Designing an antibody Fv against uroporphyrin-III C-methyltransferase

The target, uroporphyrin-III C-methyltransferase: MGTITARRSYDDAPHAHEKRYLVERLWPRGVRKEDLALDGWLKDVAPSPELRQWFGHDPAKWEEFRRRYIAELDAHPESWRPLLEAARTHDVVLLYSARDETHNNAVVLRDYLRKKTQRAGR

The starting Fv: VH: QVQLQESGPGLVKPSETLSVTCTVSGGSGSISSYHWGWIRQPPGKGLEWIGSILPSELPYYNPSLKSRVTISVDTSKNQFSLKLSSVTAADTAVYYCARYLEVPDDYWNGIDIVAFDHWGQGTLVTVSS VL: DIQMTQSPSTLSASVGDSVTITCRASQSIYNELAWYQQKPGKAPKLLIYKASNLHSGVPSRFSGSGSGTEFTLTISSLQPDDFATYYCQQSSSSPYTFGQGTKLEIK

Structure prediction before any mutation:
Amino acid sequence: MGTITARRSYDDAPHAHEKRYLVERLWPRGVRKEDLALDGWLKDVAPSPELRQWFGHDPAKWEEFRRRYIAELDAHPESWRPLLEAARTHDVVLLYSARDETHNNAVVLRDYLRKKTQRAGR
Amino acid sequence: QVQLQESGPGLVKPSETLSVTCTVSGGSGSISSYHWGWIRQPPGKGLEWIGSILPSELPYYNPSLKSRVTISVDTSKNQFSLKLSSVTAADTAVYYCARYLEVPDDYWNGIDIVAFDHWGQGTLVTVSS
Amino acid sequence: DIQMTQSPSTLSASVGDSVTITCRASQSIYNELAWYQQKPGKAPKLLIYKASNLHSGVPSRFSGSGSGTEFTLTISSLQPDDFATYYCQQSSSSPYTFGQGTKLEIK
Repeated sequence: MGTITARRSYDDAPHAHEKRYLVERLWPRGVRKEDLALDGWLKDVAPSPELRQWFGHDPAKWEEFRRRYIAELDAHPESWRPLLEAARTHDVVLLYSARDETHNNAVVLRDYLRKKTQRAGR
Repeated sequence: QVQLQESGPGLVKPSETLSVTCTVSGGSGSISSYHWGWIRQPPGKGLEWIGSILPSELPYYNPSLKSRVTISVDTSKNQFSLKLSSVTAADTAVYYCARYLEVPDDYWNGIDIVAFDHWGQGTLVTVSS
Repeated sequence: DIQMTQSPSTLSASVGDSVTITCRASQSIYNELAWYQQKPGKAPKLLIYKASNLHSGVPSRFSGSGSGTEFTLTISSLQPDDFATYYCQQSSSSPYTFGQGTKLEIK
């Protein structure tokens, strides 16, 4: 079982033997499409547009954002199943765009997927 | 001012591979600066999204066509191409290439890919023996 | 797949009329909806993106509204150039499906 990590797309440098997924609904501003090597752009796993607008990166809303995003993930396992499949054989990197490296959607998704790998067994 | 032009054989035999190339000219950006797509329309019918591609060989396809479709980019020729294998009469359609409208979002520090704002004229491909 | 249903399928109107075309999604797409105009033998032309944003160069008599599952395109004071077929398309979830079209005919 490979690792599941979150990395900011603006700080990204490709590493061998990893699978790389952009988990944002929007493309990172100022990053040329040929310069971001991806194995997938999983727009559907990102928080819904409604949830993103409501959150607005407001730190006071973090705990409720996390709870609501987990509920969206629970409702749509098809959106993240490819990430679990990739993690069976490769290190998986979740690329995100937010400046806040601790309170963002990719961190929630990373922790969510790590729990799924523990519960799913081998 | 950007112009898209589809080209390729207008007649394809059943079971063979349909191939259309989109040549991009005009405008100020290279093909690698945008997100692109293919759409088709059977005569007298509605529109169907076939697939989309980033220039870095990252296509994504309509699941109904996924097993038969390949979209590729040639940045040196400013072209992207569609191949559809094992065609039948149901694949007869006008094939359009198109460019996505990209809308900056300062709040999310991202680019929203929202709709197709530039289309080629379309090319009819007929599947017939 | 998200199904997009347009109504009516055909609409007859006169120059100067105002008309409304409806597009309904089978599940919420928030505001991720576009409207296109297509004339016979021509490629579609983008009118509205993100439900209500008028694309550059499109006359202001075109307007869009809606969110969630129900959307409308309104054309006020119809001109001869507006008689065409109109399509909605969702960009919320792949496959990015179109409505079946609404043909606007001159009365």

HC and LC mark residues of the antibody's heavy and light chains, and residues without a chain label belong to the target. Numbering runs sequentially along each chain and follows no antibody scheme.

The site spans the target's loop residues R25 to W41, helical residues such as D44, P49 and R52, and the loop at G56 and H57. At the start, CDR-H3 pairs its backbone with W27 and R29, CDR-H1 and CDR-H2 face K33 and W41, and the light chain meets R25, D44, P49 and E50.

Every structure here is computed, and every binding outcome is a prediction drawn from those structures, not a measurement. Each step applies script-chosen mutations to the best design so far, called the reference.

Step 1. HC E102, in CDR-H3, forms a salt bridge with K33. In terms of binding, is HC E102V an improvement or a regression over the starting design? Prediction: A large regression. The variant cannot be placed on the target with confidence, so its contacts are unknown. Valine cannot pair with a lysine's charge, which suggests that the salt bridge is an important anchor. The starting design remains the reference.

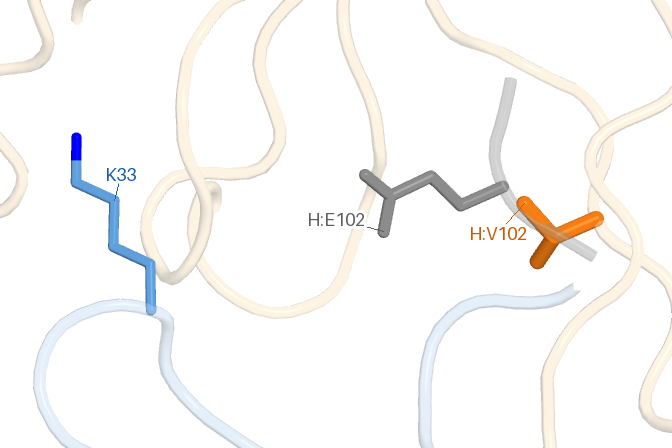
HC E102V beside target K33, with the old side chain gray, the new one orange and the target blue, as in all close-ups. In every panel, a dashed line is a polar contact in that particular model; only those that persist from model to model count as bonds in the text.

Step 2. HC S32, in CDR-H1, grazes K33 and E34. In CDR-H3, HC N109 lies against R29 and pairs with its backbone, while HC G110 lightly brushes L26, W27 and R29. Would HC S32D/N109M/G110R make the binder better? Prediction: Probably not; it looks far worse. No reliable bound arrangement emerges. Arginine may crowd the target loop where glycine fits, and aspartate may repel E34, but the effects cannot be separated. The mutations are dropped.

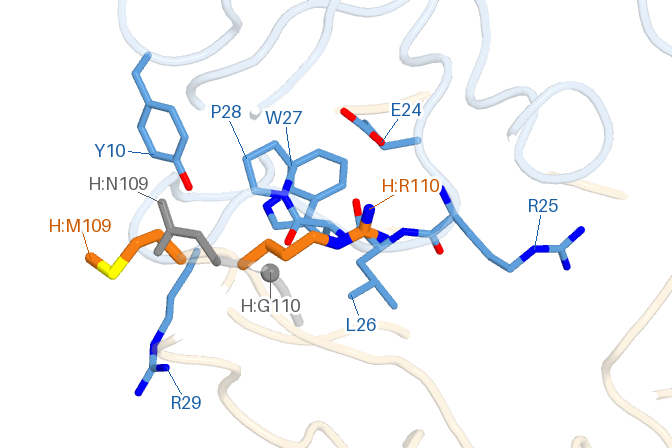
HC N109M/G110R, with the variant laid onto the earlier design's pose, near target Y10 and E24 through R29.

Step 3. HC S56, in CDR-H2, sits just within reach of K33, E34 and L36. What does HC S56D do to the strength of the complex? Prediction: Weakens it greatly. The model finds no convincing way to seat the antibody. Although K33 could offer a partner, repulsion from E34 or the cost of stripping water from a carboxylate may outweigh that attraction. Serine stays.

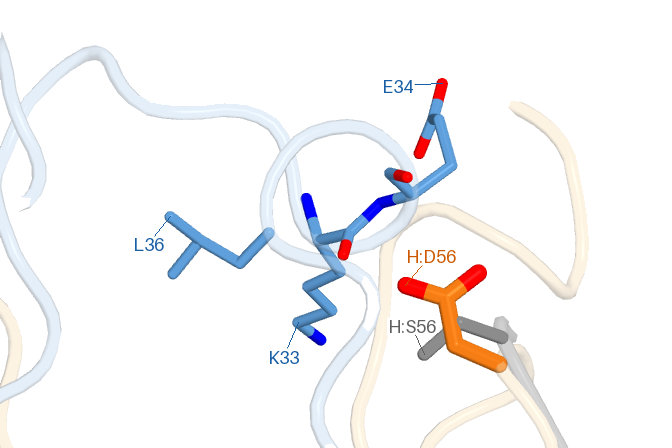
HC S56D with target K33, E34 and L36.

Step 4. HC G110 skims L26, W27 and R29, between two antibody residues that hydrogen-bond to the target's backbone. Is HC G110K alone an improvement or a regression in binding? Prediction: A large regression. Its position on the target is too uncertain to read contacts from. A long side chain probably disturbs the close backbone pairing, or the turn may need a shape that glycine adopts most easily. This could also account for step 2. The reference is unchanged.

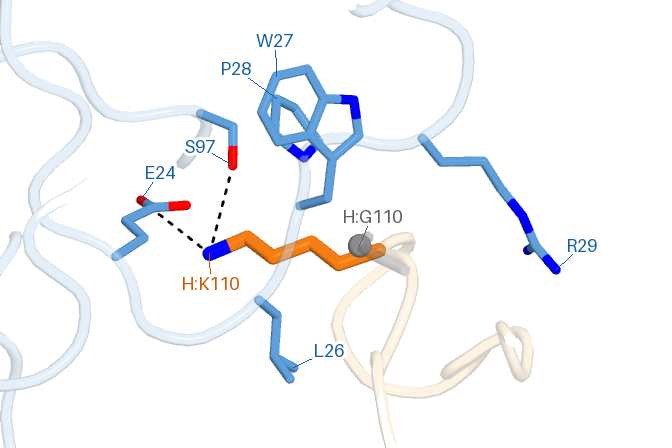
HC G110K among target E24, L26, W27, P28, R29 and S97.

Step 5. HC H35, in CDR-H1, rests on W41, and LC S92, in CDR-L3, hydrogen-bonds to R25 through its backbone. Would HC H35F/LC S92L make the binder better? Prediction: Probably, yes. HC F35 touches W27 and K33 as well as W41, while LC L92 keeps the backbone bond and adds contact with P49. Nearby, LC S91 gains a backbone bond to R25, and HC L54 shifts from W27 and K33 to W41. Fuller nonpolar packing is the likely benefit, though neither mutation can be credited alone. This variant becomes the reference.

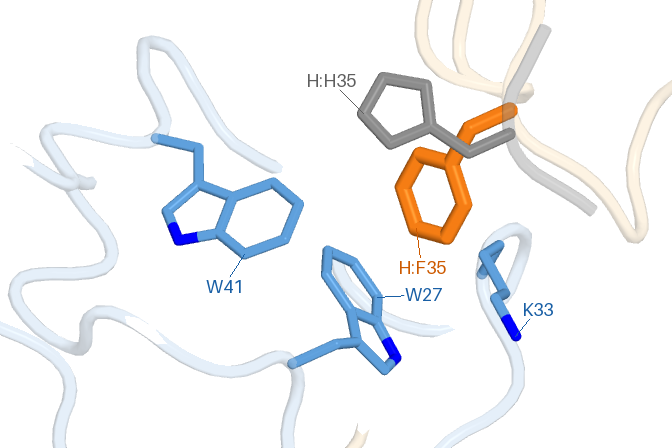
HC H35F with target W27, K33 and W41.

Step 6. HC S32 makes only glancing contact with K33 and E34. What does HC S32N do to the strength of the complex? Prediction: Nothing notable. Asparagine touches the same residues just as lightly, so this edge position seems to accept either small, neutral, polar side chain. The reference keeps serine.

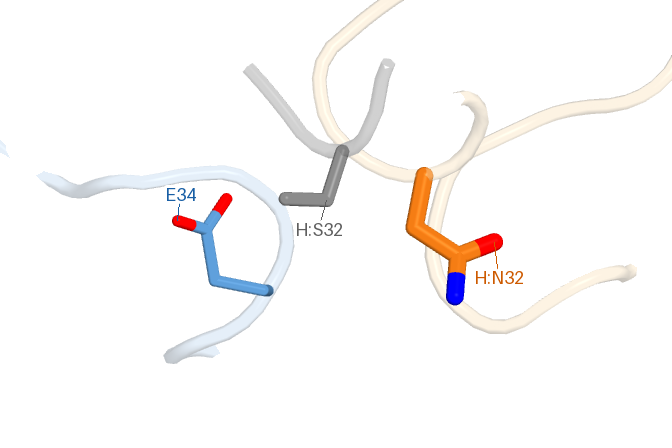
HC S32N beside target E34.

Step 7. HC I111, in CDR-H3, pairs backbones with W27 and leans on R29. LC L92 bonds to R25 and covers P49. For binding, is HC I111L/LC L92D an improvement or a regression over the reference? Prediction: A regression. Both positions keep their backbone bonds, but HC L111 packs against W27 instead of R29. LC D92 gives up P49 and forms a salt bridge with R25, which loses its links to LC E32 and LC S91. The new charge pair may merely replace an existing one at the expense of packing. Neither mutation is kept.

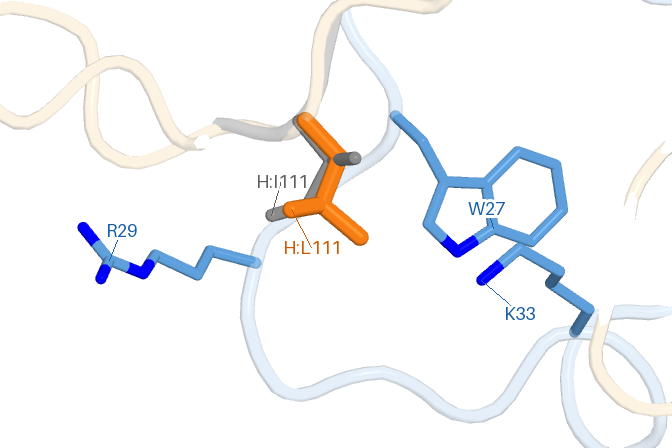
HC I111L with target W27, R29 and K33.

Step 8. HC P55, in CDR-H2, presses against K33, the salt-bridge partner of HC E102. LC Y30, in CDR-L1, lies across S48, P49 and E50. Would HC P55F/HC E102Y/LC Y30L make the binder better? Prediction: Probably not; it looks much worse. HC F55 reaches W27 and K33, but HC Y102 finds no stable partner, HC F35 loses K33, and LC L30 no longer meets S48. Given step 1, the missing salt bridge is the leading suspect, although the other mutations may contribute. The reference stands.

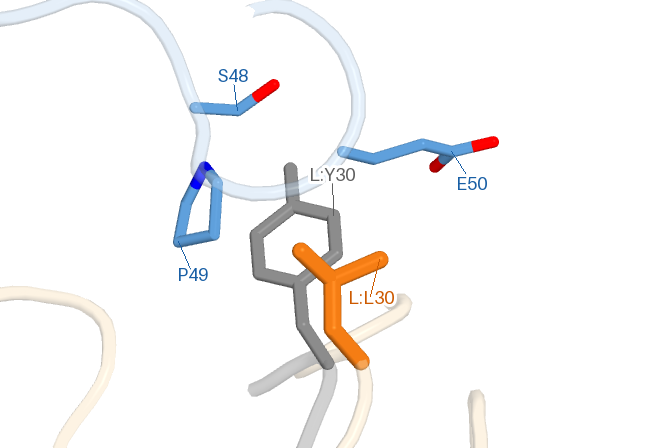
LC Y30L against target S48, P49 and E50.

Step 9. HC F35 contacts W27, K33 and W41. Alongside their backbone bonds, HC I111 touches R29 and LC L92 touches P49. What does HC F35W/HC I111T/LC L92S do to the strength of the complex? Prediction: Weakens it. HC W35, despite its larger ring, retains only W41. HC T111 and LC S92 keep their backbone bonds but lose the packing on R29 and P49. Thinner nonpolar contact across these positions plausibly explains the decline, and the variant is set aside.

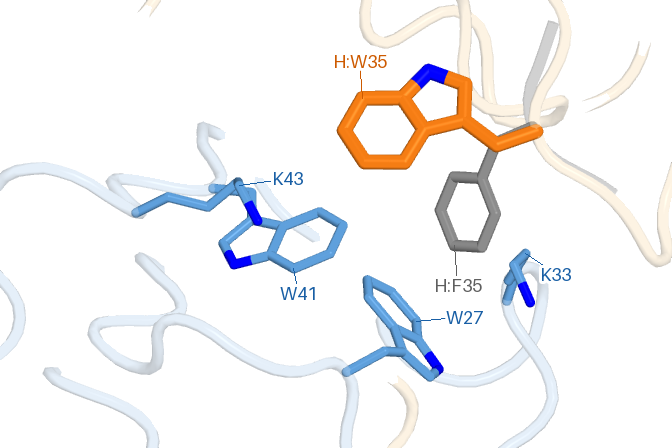
HC F35W with target W27, K33, W41 and K43.

Step 10. HC D106, in CDR-H3, makes a salt bridge with R29, and LC Y30 spans S48 to E50. Does HC D106G/LC Y30F bring an improvement or a regression in binding? Prediction: Neither; it performs on par. Glycine hardly reaches R29, and phenylalanine holds P49 and E50 but not S48. Elsewhere, HC P55 gains W41, HC L58 gains L38, and HC Y60 hydrogen-bonds to D44. Either this salt bridge matters little or the other changes offset its loss. The reference is retained.

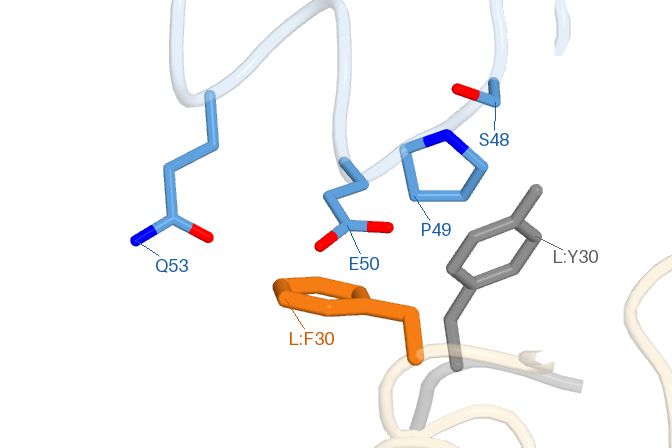
LC Y30F near target S48, P49, E50 and Q53.

Step 11. HC W108, in CDR-H3, nestles against L26, R52 and H57. Would HC W108F make the binder better? Prediction: Probably, yes. Phenylalanine keeps R52 and H57 and exchanges L26 for Q53. The smaller ring may sit more comfortably against the end of the helix, although the contacts alone do not explain the gain. HC W108F joins the reference.

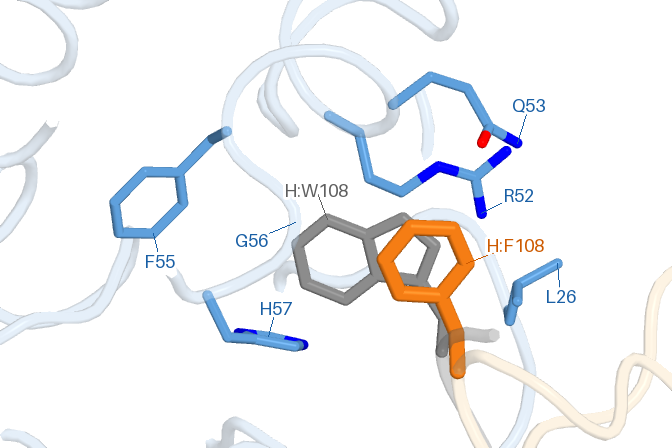
HC W108F among target L26, R52, Q53, F55, G56 and H57.

Step 12. In the current reference, HC L54 of CDR-H2 touches W27, HC P104 of CDR-H3 grazes R29, and LC S94 of CDR-L3 makes a backbone hydrogen bond to D44. What does HC L54I/HC P104I/LC S94R do to the strength of the complex? Prediction: Strengthens it. HC I54 settles on W41, HC I104 lies against R29, and LC R94 bonds to the backbone of W41 in place of D44. New hydrogen bonds also join HC S33 to K33 and HC Y107 to G56, while HC N109 loses one to Y10. Closer enclosure of W41 and R29 may be responsible, with each mutation's share unknown. All three are carried forward.

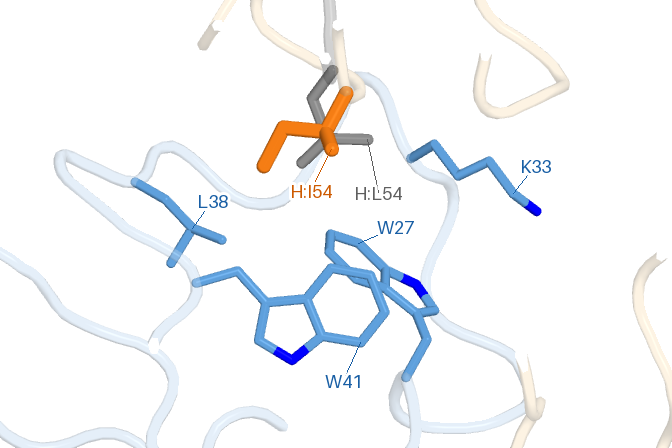
HC L54I with target W27, K33, L38 and W41.

Step 13. HC I111 now packs against both W27 and R29, LC Y30 covers S48 to E50, and LC L92 meets R25 and P49. Is HC I111V/LC Y30H/LC L92N a binding improvement or a regression? Prediction: A regression. LC H30 adds a hydrogen bond to E50 but loses S48, LC N92 adds one to R25 but loses P49, and HC V111 stops packing on W27 while keeping its backbone bond. The new polar bonds, which must compete with water, apparently fail to repay the lost packing. The reference stays as it is.

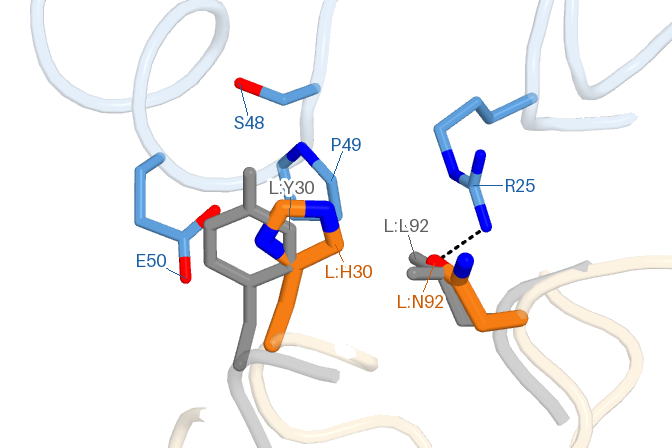
LC Y30H/L92N with target R25, S48, P49 and E50.

Step 14. HC P55 rests against K33, and HC G110 lies lightly along L26, W27 and R29. Would HC P55S/G110V make the binder better? Prediction: Probably not; it looks far worse. HC S55 only brushes D39 and G40, and HC V110 only brushes W27 and P28. HC Y34 gains a backbone bond to K33, but HC E102 loses its salt bridge and HC D105 leaves L26. As in steps 2 and 4, replacing the glycine may distort CDR-H3, and losing the proline could add to the damage. Both mutations are discarded.

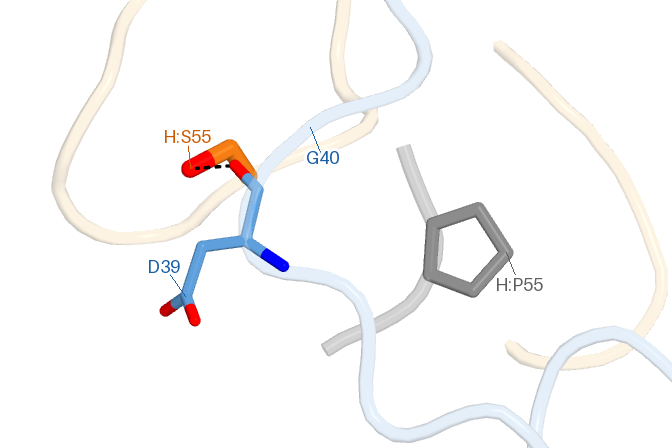
HC P55S near target D39 and G40, with the old binder laid onto the new pose.

Step 15. HC I113, in CDR-H3, sits against W41. What does HC I113L do to the strength of the complex? Prediction: Nothing notable. Leucine makes the same contact, suggesting that either aliphatic shape suits this side of the tryptophan. Isoleucine remains in the reference.

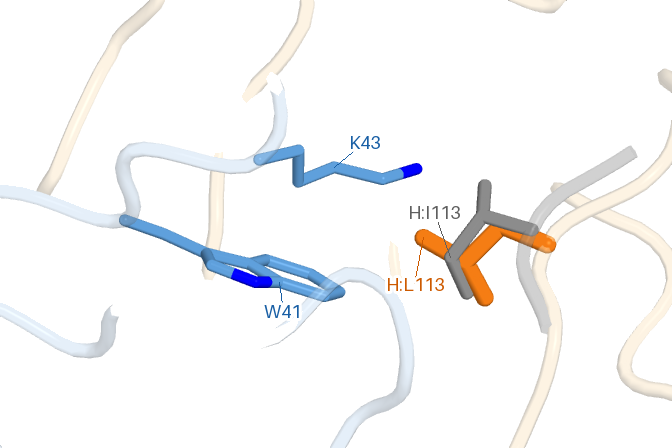
HC I113L beside target W41 and K43.

Step 16. HC I54 and HC I113 both lean on W41. In terms of binding, is HC I54K/I113Y an improvement or a regression over the reference? Prediction: A regression. HC Y113 keeps W41 and adds a backbone hydrogen bond to K43, but HC K54 leaves W41 and brings its positive charge close to K33. HC S33 and HC P55 lose their hold on K33, and HC F35 loses W27. Repulsion between the lysines is a plausible cause, though the bulkier tyrosine may share the blame. The variant is not kept.

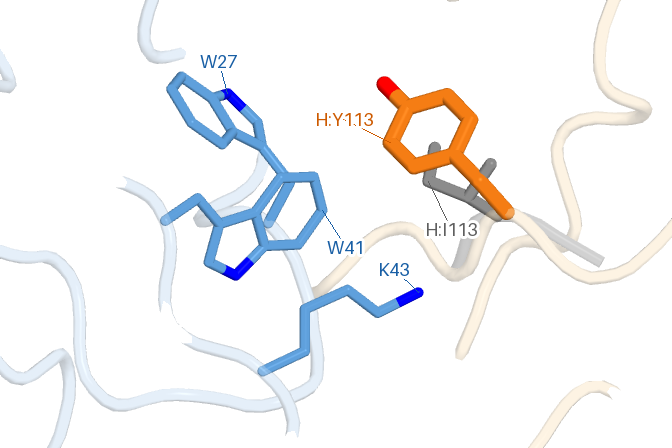
HC I113Y with target W27, W41 and K43.

The best design overall is the reference from step 12, carrying HC H35F/L54I/P104I/W108F and LC S92L/S94R. It is predicted to bind far better than the start, and its interface is modelled with confidence.

Its sequence: VH: QVQLQESGPGLVKPSETLSVTCTVSGGSGSISSYFWGWIRQPPGKGLEWIGSIIPSELPYYNPSLKSRVTISVDTSKNQFSLKLSSVTAADTAVYYCARYLEVIDDYFNGIDIVAFDHWGQGTLVTVSS VL: DIQMTQSPSTLSASVGDSVTITCRASQSIYNELAWYQQKPGKAPKLLIYKASNLHSGVPSRFSGSGSGTEFTLTISSLQPDDFATYYCQQSLSRPYTFGQGTKLEIK

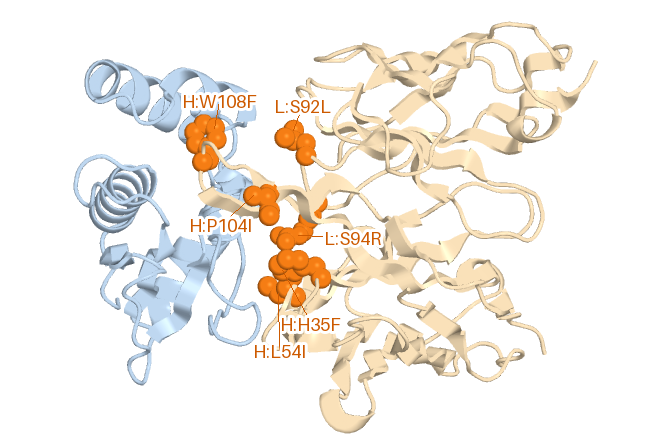
The whole final complex, with the target pale blue, the binder pale orange and the side chains that differ from the start as orange spheres.

What does this target want from a binder? The predictions favor a CDR-H3 that pairs its backbone with W27 and R29 through HC I111 and HC N109, with glycine between them at HC 110. They also favor glutamate at HC 102 to meet K33. The salt bridge from HC D106 to R29 appears more dispensable.

Around those anchors, the predictions favor nonpolar side chains of moderate size. These include phenylalanine at HC 35 against W27 and W41, aliphatic residues at HC 54 and HC 113 against W41, isoleucines at HC 104 and HC 111 against R29, and LC L92 with an aromatic LC 30 over P49. LC R94 offers a polar link to the backbone of W41. Most of these preferences come from combined mutations, and only phenylalanine at HC 108, beside R52, Q53 and H57, shows a predicted gain on its own.

The predictions argue against replacing HC G110, removing the charge at HC 102, or placing aspartate at HC 56. Less directly, they disfavor a positive charge at HC 54 near K33, and trading the packing at LC 92 and HC 111 for extra polar contacts.